An arginine projected from a helix of SixA, a phosphohistidine phosphatase from Desulfovibrionaceae, toward the acidic side chains of an 83-residue minibinder. The structures and outcomes described here all came from computational prediction, and binding was never measured.

Target sequence: MELYLMQHGACLSEDIDPARPLSPVGSDTAAKAGRTLRAFGVRPGLIVSSPKLRARQTAAIVARELEYPAAQLAVHDSLNPMGKPDEALSLLKEAWDAESVLLVGHLPHLNHFVSRLACRSGEVNLSVENAGLTRIDLTQPLPGQGRISWHIKPFLYTLLK

Starting binder: SDELIDKIMKEVLEEIAEDYEKWYEKNKEKYGKNPDEMMALFKRMLETDVDVAVNDGKVDPNNAEEIREFLLEQVEKYIKRSQ

Predicted starting complex, target first:
Amino acid sequence: MELYLMQHGACLSEDIDPARPLSPVGSDTAAKAGRTLRAFGVRPGLIVSSPKLRARQTAAIVARELEYPAAQLAVHDSLNPMGKPDEALSLLKEAWDAESVLLVGHLPHLNHFVSRLACRSGEVNLSVENAGLTRIDLTQPLPGQGRISWHIKPFLYTLLK
Amino acid sequence: SDELIDKIMKEVLEEIAEDYEKWYEKNKEKYGKNPDEMMALFKRMLETDVDVAVNDGKVDPNNAEEIREFLLEQVEKYIKRSQ
């Protein structure tokens, strides 16, 4: 499985909007992340986000850039900020036939999930920014079976056209 | 029903414009030097809301492009009045 992990784009503070939607910059960065994936020839068979508005918005923007139908976007609670890595792993087991999956979530969960996939025990401290992308090549939906192929910080999107 | 749709679209635009203005006021020192970039960012926020509304089943996918075009036109009129 080609697994793509993305943190939601930058969002508004609660004092601006209690729903914490994406900020203008966060929306633009998410679009650039989608264009970057398109430029790499990435076509996810499945896009899943957390139920948080900022994650759903990020997934919708990326889906539009990838020509992925918005009505096919899925939501899963395991991708919430305090989600359990093993529940996200069970999501991948169920989605294994998709072969290429994009997950849109949050810290600290994304870092815990990368650690679960890449390590049988221990942690990977990956510096994940809003709209940052990580590719993991997963041979089986089991702990420690993931290889981190690359990680891209959003500032690099402006260098990739 | 077209009158109701137009009313909802205007209310959505007003909400997005208010959020954008509050965000801009807090961030203008960092981002406020290129008017064309700021317009593109505002348009991106608006398109995001339409995309989510389609996903939630609130907007018919067949109407989404027409709705985006209408809202983008209103954004341009709104910003010209603010200048």

That arginine, target Arg64, formed salt bridges with Glu47 and Asp51 on the binder's second helix, while the first helix lay against target Leu12, Ile16 and Pro24. Each mutant was compared with its parent, the best design up to that point.

## Mutant 1: V50I

The V50I mutant was predicted to bind the target far worse than the parent. Binder Val50, on the second helix, had no persistent target contact, yet with one added methylene group the binder could not be placed reliably. The contacts did not explain this loss, and valine was retained.

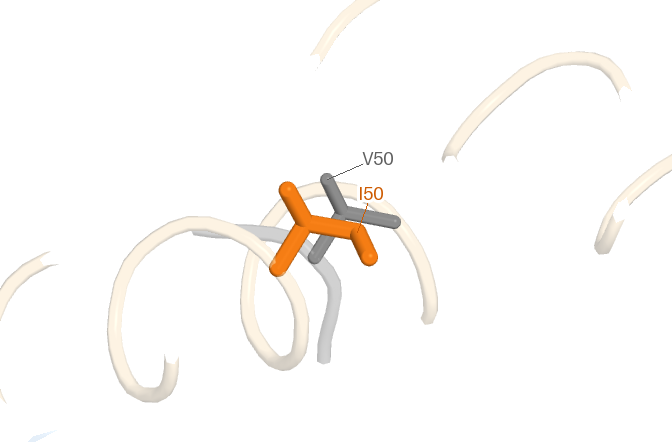
V50I, with no target residue near enough to draw; close-ups show the old side chain in gray, the new in orange and target residues in blue. Dashes in these pictures mark polar contacts in a single prediction; the text follows the consensus of the predictions, so the two can differ.

## Mutant 2: K26A

With K26A, predicted binding dropped sharply. Lys26, on the binder's first helix, had paired with target Asp15 and rested against Ile16. Alanine offered neither the charge nor the reach, which may explain why the complex became uncertain in this parent. Lysine was retained.

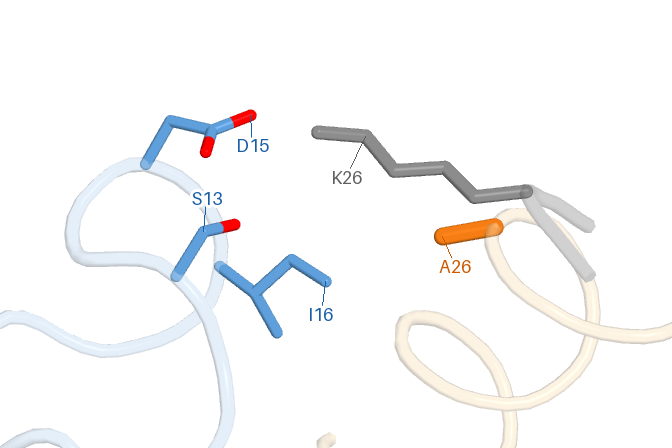
K26A laid onto the parent's pose, beside target Ser13, Asp15 and Ile16.

## Mutant 3: E65L+R68F

E65L+R68F on the binder's third helix sent modelled binding far below the parent's. Binder Glu65 had no lasting target contact, whereas Arg68 leaned against target Arg64 despite their like charges. Phenylalanine removed that repulsion, but no dependable arrangement emerged. Neither replacement could be blamed individually, and both were discarded.

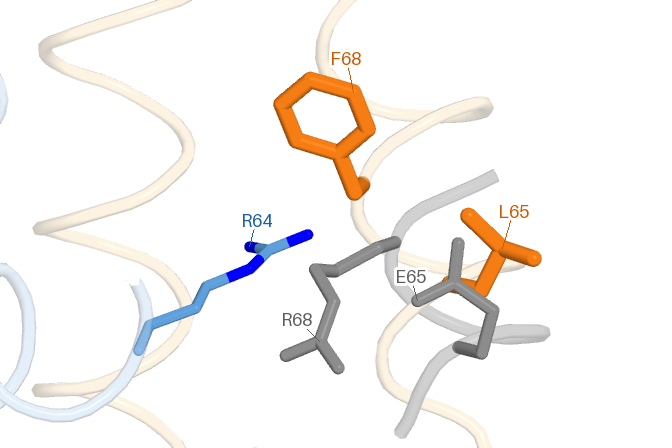
E65L+R68F laid onto the parent's pose, with target Arg64.

## Mutant 4: D19M+M45R

D19M+M45R was a probable impairment, and a large one by prediction. Binder Asp19, on the first helix, had touched target Leu12 and the similarly charged Asp17; binder Met45, on the second, had covered target Pro24. The mutant had no reliable placement. Putting a charge against the nonpolar proline ring may have been costly, but that replacement was not tested alone. Neither was kept.

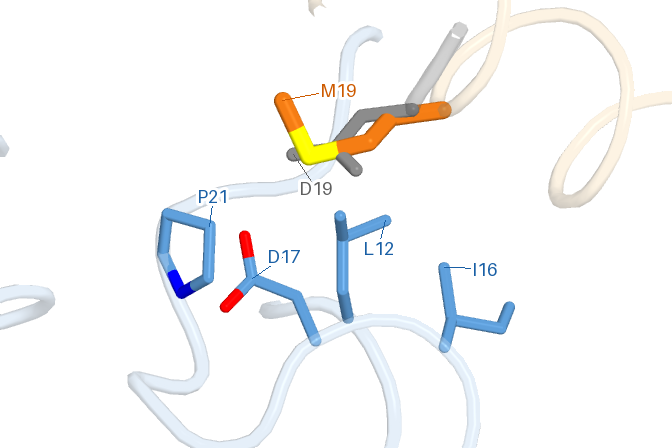
D19M near target Leu12, Ile16, Asp17 and Pro21.

## Mutant 5: D19N+V52D

The computed effect of D19N+V52D was greatly reduced target engagement. Asparagine removed the binder's negative charge near target Asp17, while aspartate added one where binder Val52, on the second helix, had nestled against target Arg56 and Gln57. The complex became uncertain, possibly because burying a carboxylate is expensive, although the two effects could not be separated. The parent stood.

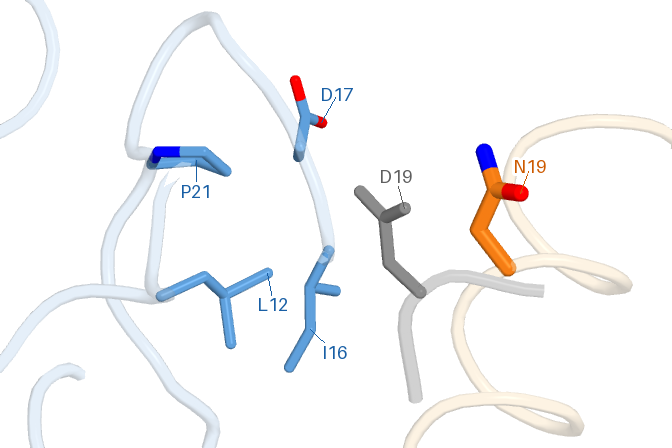
D19N laid onto the parent's pose, near target Leu12, Ile16, Asp17 and Pro21.

## Mutant 6: K26H+D51N

In models of the complex, K26H+D51N bound far less favorably than the parent. Binder Lys26 and Asp51 had formed salt bridges with target Asp15 and Arg64, respectively. Largely neutral side chains would weaken both attractions, a plausible reason why no convincing arrangement remained. Both replacements were dropped.

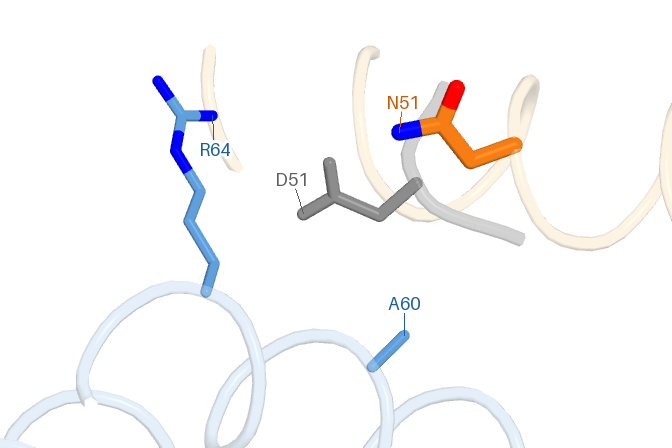
D51N beside target Ala60 and Arg64.

## Mutant 7: K22F

The K22F mutant was predicted to bind far worse. Lys22, on the binder's first helix, had lain along target Ile16. A rigid ring may have fitted there less easily than a flexible chain, but the mutant's position was too uncertain to tell. Lysine stayed.

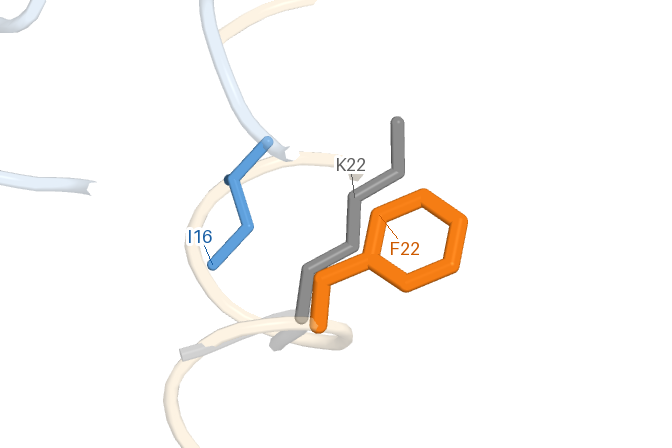
K22F beside target Ile16.

## Mutant 8: I67V

With I67V, predicted binding rose sharply. Neither isoleucine nor valine at this position on the binder's third helix held a target contact, but the binder shifted. Its loop residues Tyr31 and Lys33 gained packing against target Pro24 and a salt bridge to target Asp28, respectively, and binder Arg44 hydrogen-bonded to target Ser27. Binder Asp19 left target Leu12 and the repelling Asp17.

The smaller side chain may have acted indirectly, by changing how the binder's helices settled together. This mutant became the parent.

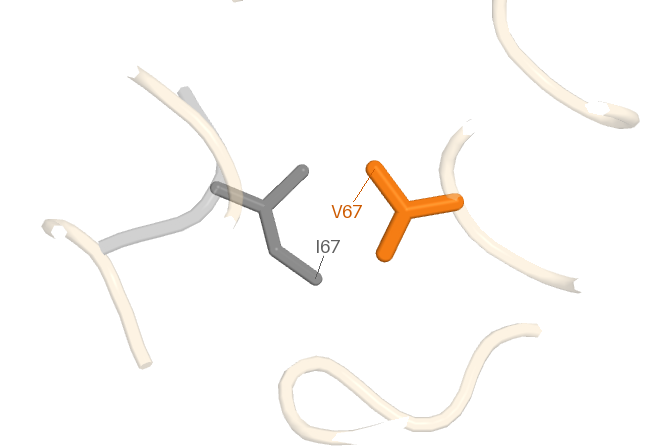
I67V with the old binder laid onto the new pose and no target residue near enough to draw.

## Mutant 9: E47N+D51L

E47N+D51L on the binder's second helix brought modelled binding far below the new parent's. Binder Glu47 had rested against target Arg64, which asparagine only grazed. Binder Leu51 kept the contact with target Ala70 and reached Ala60, but gave up the salt bridge to Arg64. Nonpolar packing apparently did not repay the weaker hold on the arginine, and the pair was discarded.

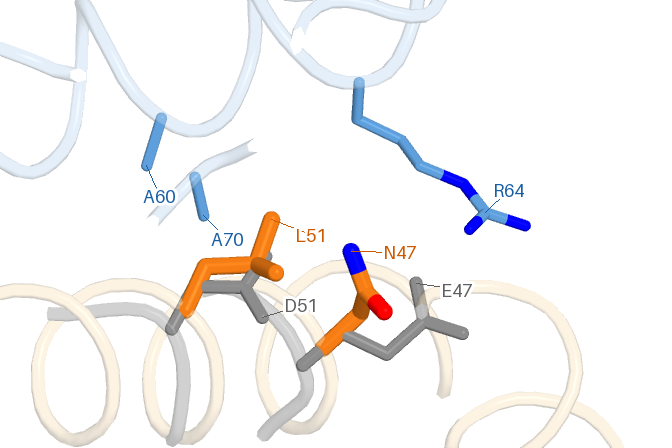
E47N+D51L with target Ala60, Arg64 and Ala70.

## Mutant 10: K33R

K33R was, by prediction, probably neutral. Arginine in the binder's loop preserved the salt bridge to target Asp28, which binder Arg44 now also touched. Either positive side chain seemed adequate, and the parent kept lysine.

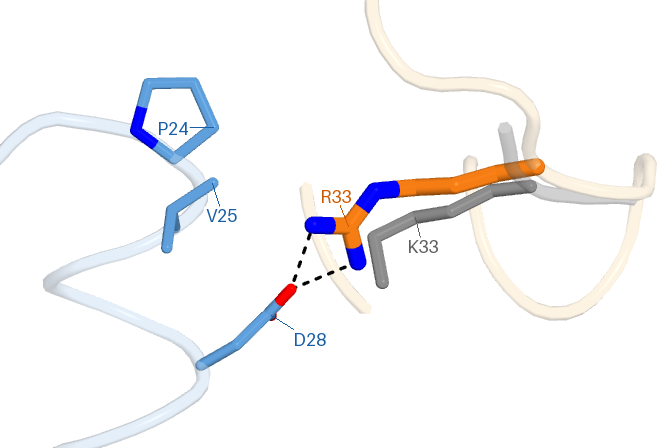
K33R near target Pro24, Val25 and Asp28.

## Mutant 11: D19L+K26A

The computed effect of D19L+K26A was improved target engagement. Neither first-helix position contacted the target consistently before or after replacement, although binder Lys33 gained packing against target Asp28. Both new residues favor helices and may have steadied the binder, but neither could be credited alone.

K26A had been very damaging in the starting design, whereas in this parent it had no salt bridge to break. Both replacements were carried forward.

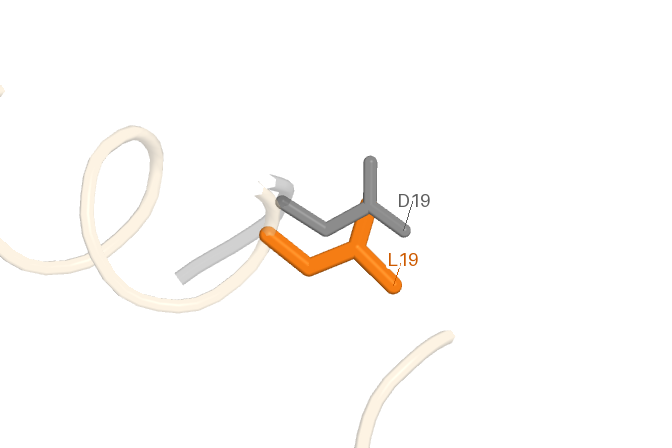
D19L, with no target residue near enough to draw.

## Mutant 12: L41Y

In models of the complex, L41Y bound about as favorably as the parent. Leu41, on the binder's second helix, had touched target Pro24; tyrosine also reached target Ser23 and Ser27 and hydrogen-bonded to the backbone of Leu22. Elsewhere, binder Asp2 paired with target Arg64, binder Tyr31 exchanged target Val25 for Leu12, and binder Lys33 lost target Asp28. Gains and losses apparently cancelled, and leucine stayed.

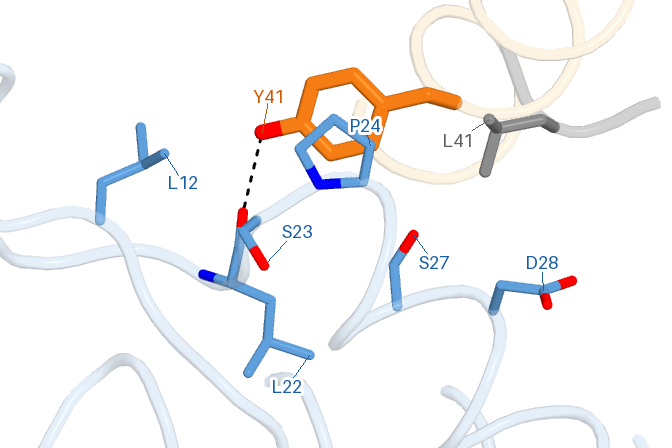
L41Y among target Leu12, Leu22, Ser23, Pro24, Ser27 and Asp28.

## Mutant 13: K33D

The K33D mutant was predicted to bind worse. Reversing the charge in the binder's loop removed its salt bridge and packing with target Asp28, although binder Leu41 now touched that residue. Together with the tolerated arginine, this suggested a preference for positive charge here. Lysine was retained.

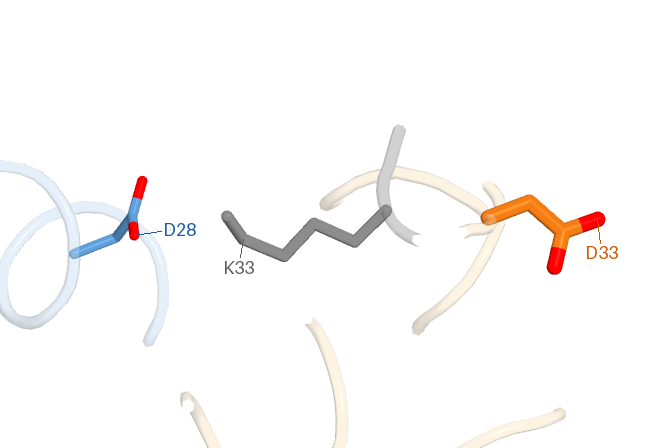
K33D near target Asp28.

## Mutant 14: I5W+D56E

With I5W+D56E, predicted binding stayed about level. Position 5, on the binder's first helix, remained outside the interface. On the second helix, glutamate preserved the salt bridge from binder Asp56 to target Arg56 and added packing against it, while binder Lys77 lost its pairing with target Asp17. The longer acid appeared acceptable, but neither replacement was adopted.

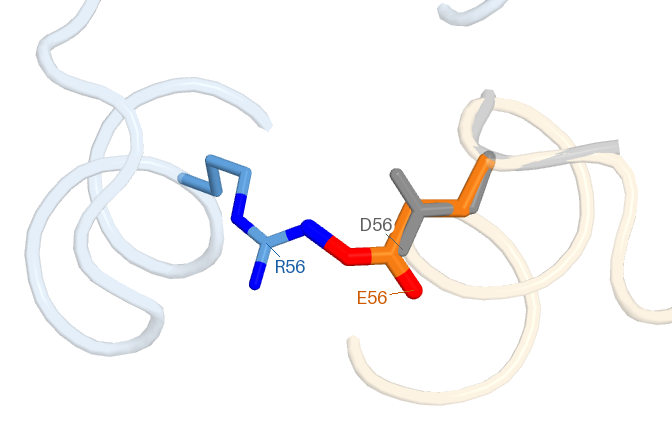
D56E beside target Arg56.

## Mutant 15: D49W

D49W on the binder's second helix pushed modelled binding far below the parent's. Binder Asp49 had hydrogen-bonded to target Gln57, and with tryptophan no trustworthy complex emerged. Loss of that bond, crowding by the large ring, or both could have been responsible. Aspartate stayed.

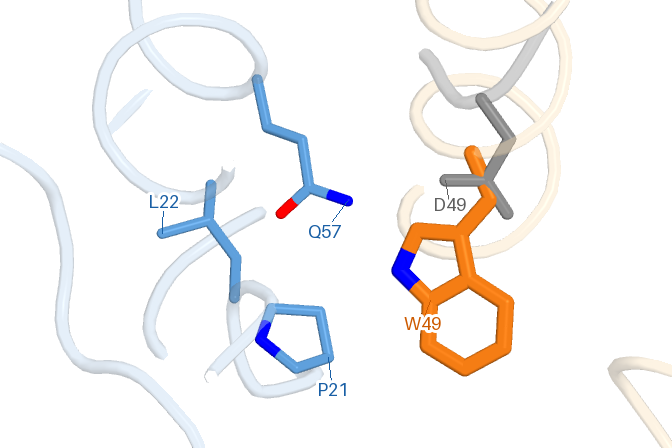
D49W near target Pro21, Leu22 and Gln57.

## Mutant 16: V50I

V50I in this parent was predicted to be a probable improvement. Binder position 50 still made no persistent target contact, but nearby Glu47 regained its salt bridge to target Arg64, while binder Lys77 lost its bridge to target Asp17. Isoleucine may have adjusted the second helix, perhaps using room left by I67V. That would fit its opposite effect in the starting design, although the contacts did not establish it. The replacement was kept.

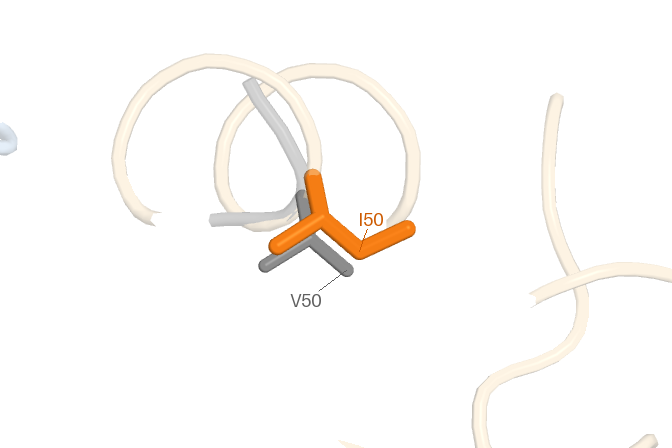
V50I, with no target residue close enough to show.

## The resulting interface

The best design carried D19L+K26A+V50I+I67V and was predicted to bind far better than the starting binder, with a confidently modelled interface. None of the replaced residues held a steady contact with the target.

Final binder: SDELIDKIMKEVLEEIAELYEKWYEANKEKYGKNPDEMMALFKRMLETDIDVAVNDGKVDPNNAEEVREFLLEQVEKYIKRSQ

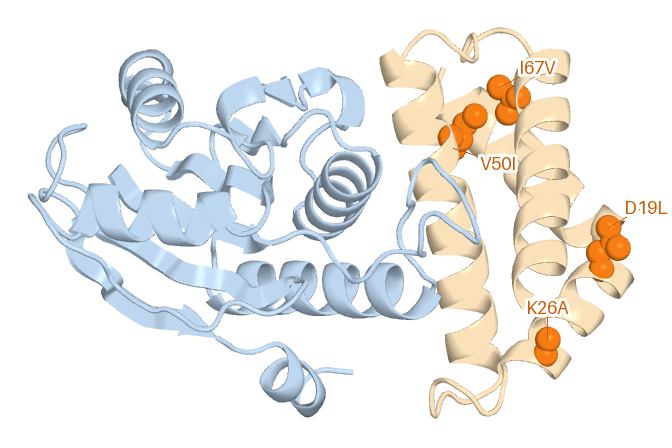
The final complex, with the target pale blue, the binder pale orange and side chains that differ from the start as orange spheres.

The predictions favored a binder whose second helix carried most of the interface. Its acidic Glu47 and Asp51 met target Arg64, and an acid at binder position 56 met target Arg56. Small polar residues, binder Asp49 and Asn55, hydrogen-bonded to target Gln57 and the backbone of target Ala70, respectively. Compact, uncharged binder Thr48 and Val52 fitted around target Gln57, while binder Tyr31, Leu41 and Met45 offered nonpolar surface to target Pro24. Positive side chains at binder positions 33 and 81 paired with target Asp28 and Asp17.

The models disfavored an acid at binder position 33, a bulky ring at 49 and, in the starting design, a ring at 22. They also disfavored paired replacements that neutralized binder Asp51 or put charge at 45 or 52. Away from the interface they favored binder Val67, then Leu19 with Ala26, and Ile50 in the design that already carried those replacements.